Nanobody variants against a DUF3168 domain-containing protein

The target was a DUF3168 domain-containing protein from Streptosporangiales.

Target sequence: MTPLIIELEPLQGAGPIPLGAPFEEAGRALAAWGTPQPYAPYPGAEPLDWRLADSAVGAHVHCGSKGTVQTIELYRHPETTPQAQVLLLGLDVFATPAEQVIAHLRAHHDVVDEHDGHDLAVPSLSIGMSRPMVPDPDEDDEETIARYTTFTTVLLAGPGYYDPPPRR

Starting nanobody, numbered sequentially along the chain: EVKLVESGGGLVQPGGSLRLSCAASGFSIWFYKMGWYRQTPGKQRDLVADIAPNGDANYGDSVKGRFTISRDNTKNTVYLQMNSLKPEDTAVYYCARITIADEELGPYWGQGTQVTVSS

Predicted starting complex, target first:
């Protein structure tokens, strides 16, 4: 089986889905990854986002009332081994230790990390990544370490999404 | 530990105003879309408003024009300014961190603050 490979192109898009694409085009493009489902973020709202079912990767594509792709969030379920690679600047962000991803990004970009490795942003690329915990090799079991050594979510957005930077 | 603590609720007359606050700890809010939800007895929680890290906000139809969501990342706090309050705005209001990581609209929300709009 050939694994699903999704290349993140900061400020441009994720795989076949461009930032700024019309809602219907985004849905058609998501079919390459699984079963796109229109998603209403609250009762009574129009279903102007996309979520993905039956896929090696979780996805939430936000369009909203603007009718064009504003953000693309990809995620893995920590209890399963993903069958997809999600590449950012040549690294699979869901398979590379988070500290190594951080170091790789910092080689050329400012990385904002205000929660001890749980969450980060790269404002120049409008990329965010998160995990629900940072494992402690002295306290956590092997399974927990394996689940959370890598980030679980990556968000890709247009320019300015993380502006202004947090106050120091 | 992720915590969200709502405050600012109370009893107010129709046409009045309240300002709700949501103090976050255990994470930085600037990173996340944040939201306010409300729930009346016997109904699901409804999204009232959400706000992206850059300040882009969305509102439910019933509150658009009357409520304003805002964020102050330096205070790690989200606000909901509620004007022109109506009896149908009576509910428990919950702050939420909105995340996609294996869950729909965030399992991370606070205990809520009661808003009662009554003569």
């Amino acid at each position: 089986m050939t694994p699903l490979i999704i290349e993140l192109e900061p400020l441009q898009g994720a795989g076949p889905i461009p930032l700024g694409a019309p809602f219907e085009e985004a849905g058609r493009a998501l079919a390459a990854w699984g079963t796109p489902q229109p998603y209403a973020p609250y009762p009574g709202a129009e279903p102007l986002d996309w979520r993905l079912a039956d896929s090696a990767v979780g996805a939430h594509v936000h369009c909203g009332s603007k009718g064009t792709v504003q953000t693309i969030e990809l995620y893995r379920h920590p209890e399963t081994t993903p069958q997809a690679q999600v590449l950012l600047l040549g690294l699979d962000v869901f398979a590379t230790p988070a500290e190594q991803v951080i170091a790789h990004l910092r080689a050329h970009h400012d990385v904002v990390d205000e929660h001890d490795g749980h969450d980060l942003a790269v404002p120049s690329l409008s990329i965010g990544m998160s995990r629900p915990m940072v494992p402690d090799p002295d306290e956590d079991d092997e399974e927990t370490i394996a689940r959370y050594t890598t980030f679980t979510t990556v968000l890709l957005a247009g320019p300015g999404y993380y502006d202004p930077p947090p106050r120091r | 530990e992720v915590k969200l603590v709502e405050s600012g609720g109370g009893l107010v007359q129709p046409g009045g105003s309240l300002r709700l606050s949501c103090a976050a700890s255990g994470f930085s809010i600037w990173f996340y879309k944040m939201g306010w939800y409300r729930q009346t007895p016997g109904k699901q929680r409804d999204l009232v408003a959400d706000i992206a890290p850059n300040g882009d906000a969305n509102y439910g139809d019933s509150v658009k024009g009357r409520f304003t969501i805002s964020r102050d990342n330096t205070k790690n706090t989200v606000y909901l300014q509620m004007n022109s309050l109506k009896p149908e705005d009576t509910a428990v209001y919950y702050c939420a961190r909105i995340t996609i990581a294996d869950e729909e609209l965030g399992p991370y929300w606070g205990q809520g603050t009661q808003v009662t709009v009554s003569s």

All structures described here, and every gain, loss or tie, were computational estimates rather than measurements.

1. F31I in CDR1 with E103R in CDR3 came out ahead of the starting nanobody in the prediction and became the current lead. F31 had rested on target D119, L120, A121 and Y162; isoleucine kept the last two and added V112 and E114. E103 had only grazed target R51, whereas arginine lay against target Y75. That added packing may have offset the lost hydrogen bond from the binder's G26 backbone to target H115, but neither substitution was tested alone.

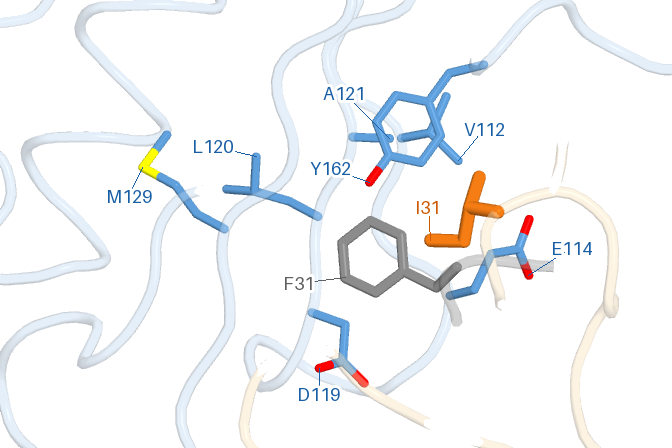
F31I beside target V112, E114, A121 and Y162, with the old side chain gray, the new one orange and target residues blue. Only one of the repeated predictions is pictured each time, with dashes for its possible hydrogen bonds; the text follows the consensus of the predictions, so the two can differ.

2. F27H and W30L in CDR1, with N58H in CDR2, finished about level with the current lead and were not kept. In a shifted pose, H27 hydrogen-bonded to target S130. L30 lost tryptophan's hydrogen bond to target E114 but reached D119, L120 and A121, while H58 gave up contact with target Y42. Gains and losses may simply have cancelled.

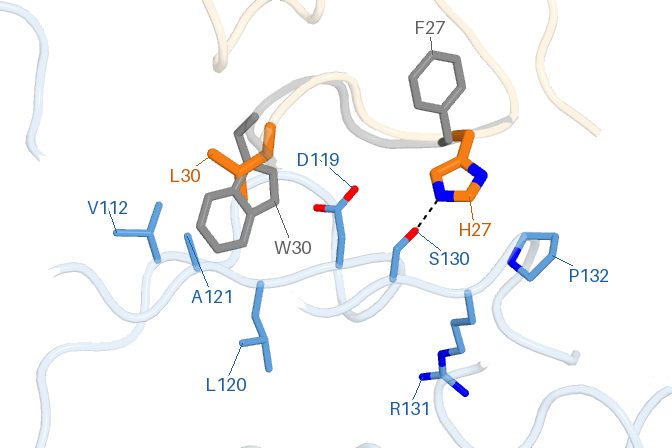
W30L and F27H near target V112, D119, A121 and S130, with the old binder laid onto the new pose.

3. The variant carrying P53S in CDR2 and R103N fell far behind in the prediction. Proline had sat against the rings of target Y161 and Y162, which serine hardly reached, and asparagine only brushed target Y75. Both substitutions withdrew packing from tyrosines, a plausible cost that new contacts in the binder's CDR1 apparently could not repay.

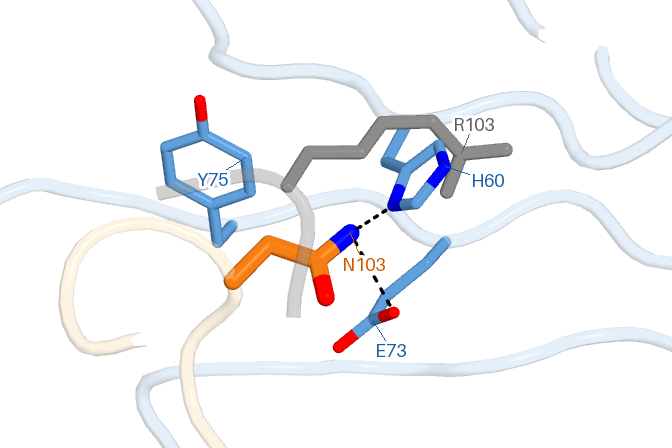
R103N near target H60, E73 and Y75, with the old binder laid onto the new pose.

4. Pairing F27H with L105W in CDR3 put the variant ahead, and it became the current lead. Position 27 remained at the margin of the interface. Leucine had touched target P132, and the larger indole extended that contact to M133 and Y148. Elsewhere, binder D50 and N58 gained hydrogen bonds to target Y42, and binder R97 formed a salt bridge with target D119, so the benefit may have been spread widely.

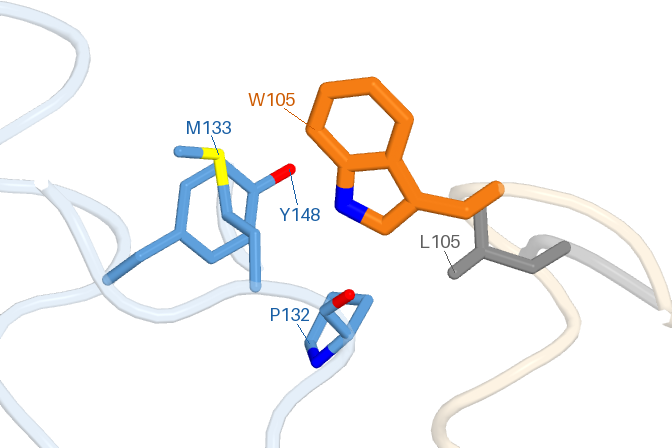
L105W beside target P132, M133 and Y148.

5. W30M, I31V and the CDR2 substitution N54F together came out behind. The nanobody adopted a different pose, in which M30 lacked tryptophan's hydrogen bond to target E114 and V31 moved from target E114 and A121 toward G128. N54 had shared a backbone-to-backbone hydrogen bond with target Y161; phenylalanine instead lay against V112, A121, Y162 and D163. With so much rearranged, no single cause stood out.

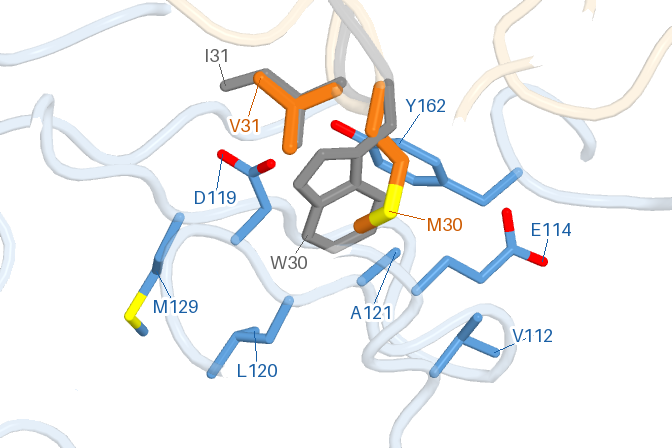
I31V and W30M near target E114, D119, A121 and Y162, with the old binder laid onto the new pose.

6. With P53G and the CDR3 substitutions I100N and R103Y, the prediction dropped far behind the current lead. Glycine, lacking a side chain, left target Y161 and Y162. I100 had nestled against target E73, Y75 and T153, whereas asparagine made only a backbone hydrogen bond with T153. Y103 met target E73 and removed a positive charge from beside target R51, but any relief seemed outweighed by lost packing in the shifted pose.

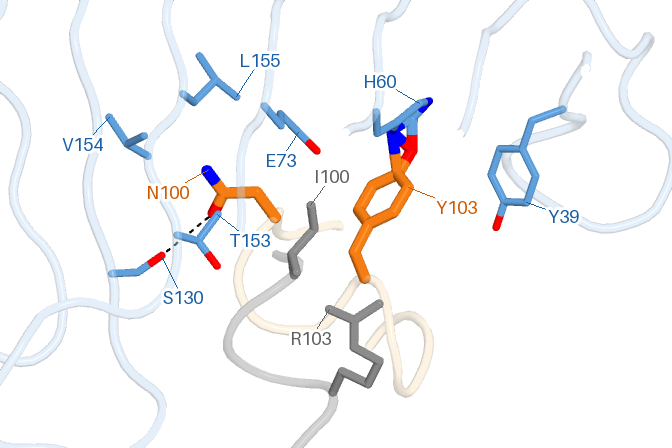
I100N and R103Y among target Y39, H60, E73 and T153.

7. W30Y, I31F and I100V came out ahead, and all were carried into the current lead. Y30 kept tryptophan's contact with target V112 and traded the E114 hydrogen bond for one to the Y162 backbone. The restored F31 spread across target V112, E114, D119, L120 and A121, a strand surface suited to a flat ring. V100 retained isoleucine's partners, adding target H60 and a backbone hydrogen bond with E73. The pose shifted too, and binder N54 gained a hydrogen bond to the target's G160 backbone, so the credit belonged to the combination.

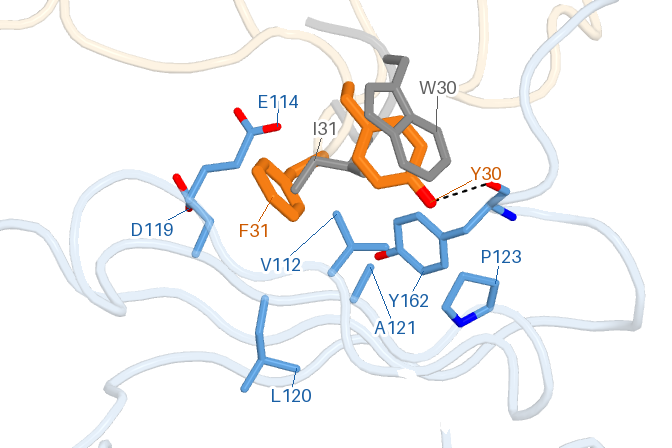
I31F and W30Y beside target V112, E114, D119, A121 and Y162.

8. Y32P in CDR1 with G55N in CDR2 made little difference to the prediction, and the current lead stayed. Y32 had leaned on target D119 and hydrogen-bonded to it, while G55 had just skimmed target P165. Neither replacement held a steady contact. As the pose shifted, binder Y30 reached target P165 and P166, which may have compensated.

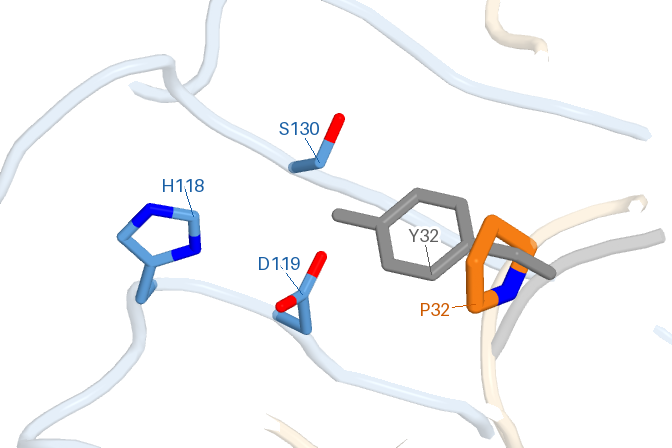
Y32P near target H118, D119 and S130.

9. Y30F with F31L came out behind. Without the hydroxyl, residue 30 lost its hydrogen bond to the target's Y162 backbone. L31 made its own backbone hydrogen bond with Y162 but left target V112, E114 and L120, and the shifted pose separated binder Y32 from target D119. These conservative substitutions apparently disturbed the seating of CDR1 as a whole.

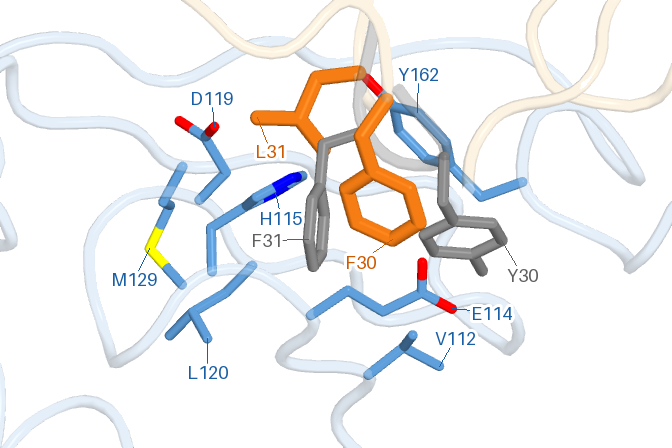
F31L and Y30F among target V112, E114, D119, L120 and Y162.

10. The prediction placed R103E with W105F behind the current lead. R103 had contacted target Y39, hydrogen-bonded to H60 and formed a salt bridge with E73. Glutamate bonded to target Y39 and paired with R51, while binder E104 lost its own bridge to R51, suggesting that the neighbouring acids competed for one partner. W105 had covered target Y75, H77 and P78; the smaller ring touched P78 and P132.

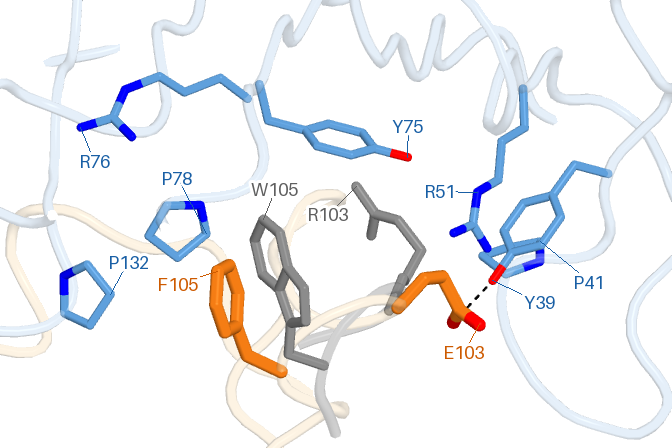
R103E and W105F near target Y39, R51, Y75, P78 and P132.

11. S28G and Y32M, both in CDR1, trailed the current lead. Glycine lost serine's hydrogen bond to target E114, and methionine stayed against target D119 without tyrosine's hydrogen bond. The pose shifted, and binder Y30 parted from target Y162. Since losing Y32 had been tolerated in variant 8, the accumulated losses seemed a likelier explanation than that residue alone.

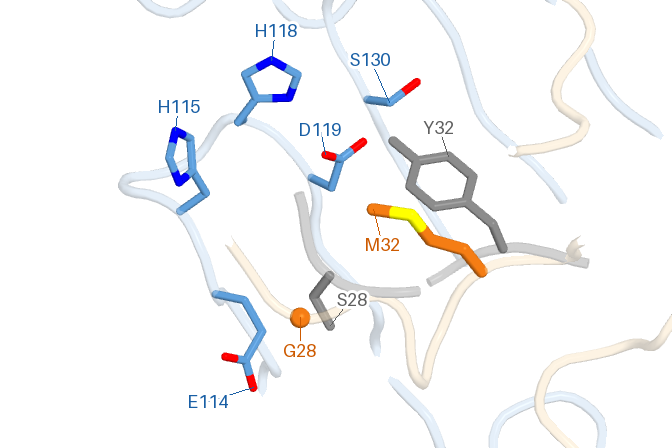
Y32M and S28G beside target E114, H115, H118 and D119.

12. Combining Y32D with R103G left the variant behind in the prediction. Aspartate replaced a hydrogen bond to target D119 with a nearby like charge, and glycine surrendered arginine's contacts with target Y39, H60 and E73. Repulsion and lost contacts could both have contributed, as could a shift in pose that detached binder Y30 from target Y162.

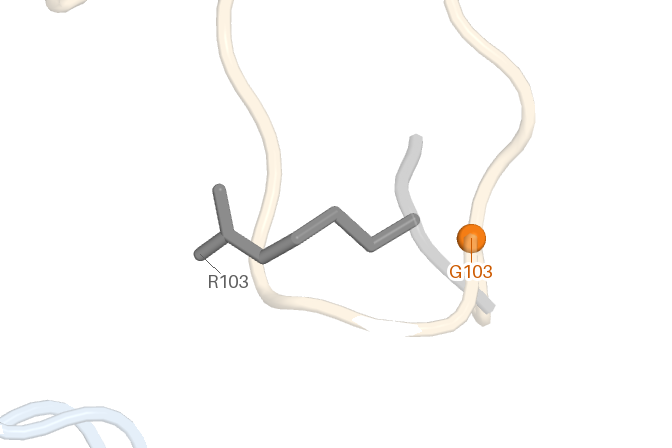
R103G, with the old binder laid onto the new pose and no target residue close enough to draw.

13. G26I in CDR1 with N54M came out far behind. G26 had been only loosely associated with target H115, and isoleucine found no stable partner. N54 had hydrogen-bonded to the backbones of target G160 and Y161; methionine lay against Y162 and D163 without those bonds. Losing this polar attachment to the target loop may have driven the accompanying shift in pose.

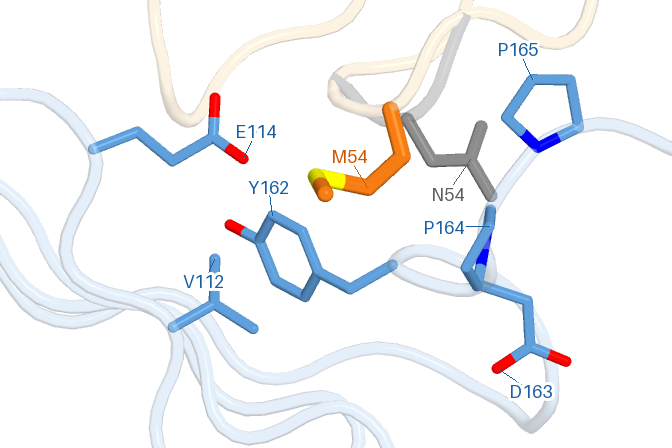
N54M near target Y162, D163, P164 and P165, with the old binder laid onto the new pose.

14. V100I with W105L, both returns to starting residues, fell behind the current lead. Isoleucine touched target R51 and H60 but lost valine's hold on E73, Y75 and T153. Leucine kept none of tryptophan's contacts, and binder E104 also came away from target Y75. The weaker showing plausibly reflected CDR3 withdrawing from that tyrosine.

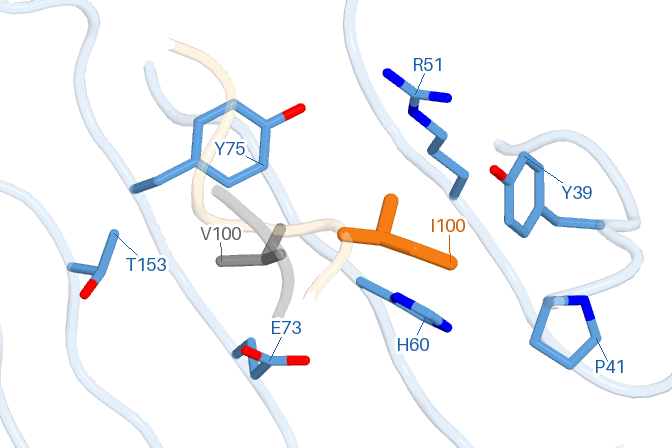
V100I among target R51, H60, E73, Y75 and T153.

15. A52V and P53Y in CDR2, with E104V in CDR3, finished far behind. A52 had rested on target Y161 and P53 on both Y161 and Y162, while E104 had engaged target R51 and Y75. The variant could not be placed reliably on the target, so its contacts offered no explanation. Crowding in CDR2 and loss of the glutamate's charge remained conjectures.

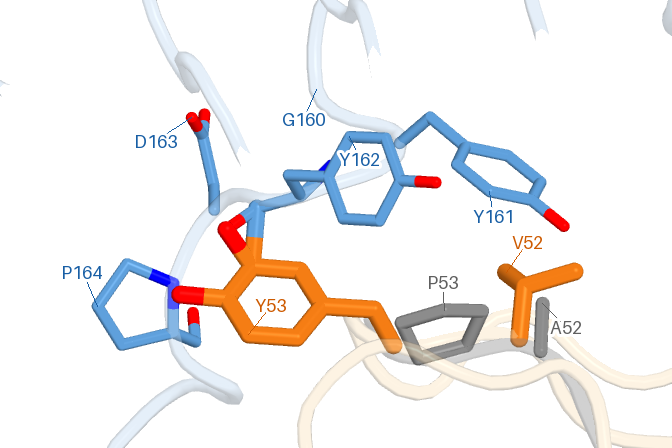
P53Y and A52V with target G160, Y161, Y162 and D163.

16. K33L in CDR1 with T99W in CDR3 landed far behind in the prediction. K33 had only skirted target H62 and Y161, and T99 target E73. Leucine made no lasting contact and tryptophan merely grazed target P41, so direct contacts hardly explained so large a drop. The effect may have been indirect, since neighbouring binder V100 lost its backbone hydrogen bond with target E73 and its packing against Y75 and T153.

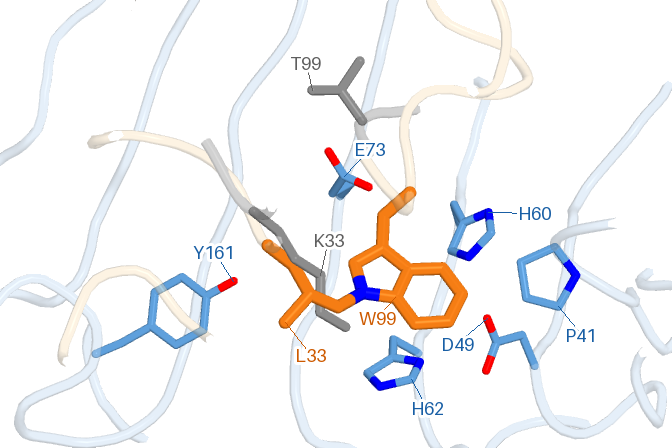
T99W and K33L near target P41, H62, E73 and Y161.

Variant 7 was the best overall, coming out far ahead of the start with a confidently predicted interface. It carried F27H, W30Y, I100V, E103R and L105W, with position 31 back at phenylalanine.

Final sequence: EVKLVESGGGLVQPGGSLRLSCAASGHSIYFYKMGWYRQTPGKQRDLVADIAPNGDANYGDSVKGRFTISRDNTKNTVYLQMNSLKPEDTAVYYCARITVADREWGPYWGQGTQVTVSS

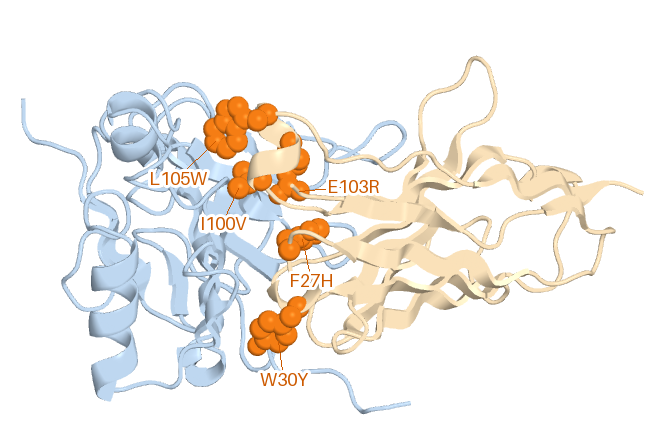
The whole final complex, with the target pale blue, the binder pale orange and side chains that differ from the start as orange spheres.

In CDR1, the predictions favored aromatic residues: Y30 to bond with the target's Y162 backbone, and F31 to cover the strand surface around target V112 and A121, although isoleucine served at 31 in earlier leads. Hydroxyls at binder S28 and Y32 suited target E114 and D119, with Y32 dispensable in one shifted pose. In CDR2, they favored compact A52 and P53 against the target's Y161 and Y162 loop, and polar N54 to bond with its backbone. Every variant that replaced P53 fell far behind, though always with other substitutions present.

In CDR3, the preferred arrangement was a small branched V100 against target H60, E73, Y75 and T153, a positive R103 facing target E73, a negative E104 facing target R51, and a broad W105 over target Y75, H77 and P78. Because substitutions came in groups, these individual preferences remained inferences. On that footing, the predictions argued against an acid beside target D119, a second acid competing for target R51, large hydrophobic replacements at binder positions 53, 54 and 99, and smaller side chains at binder positions 103 and 105.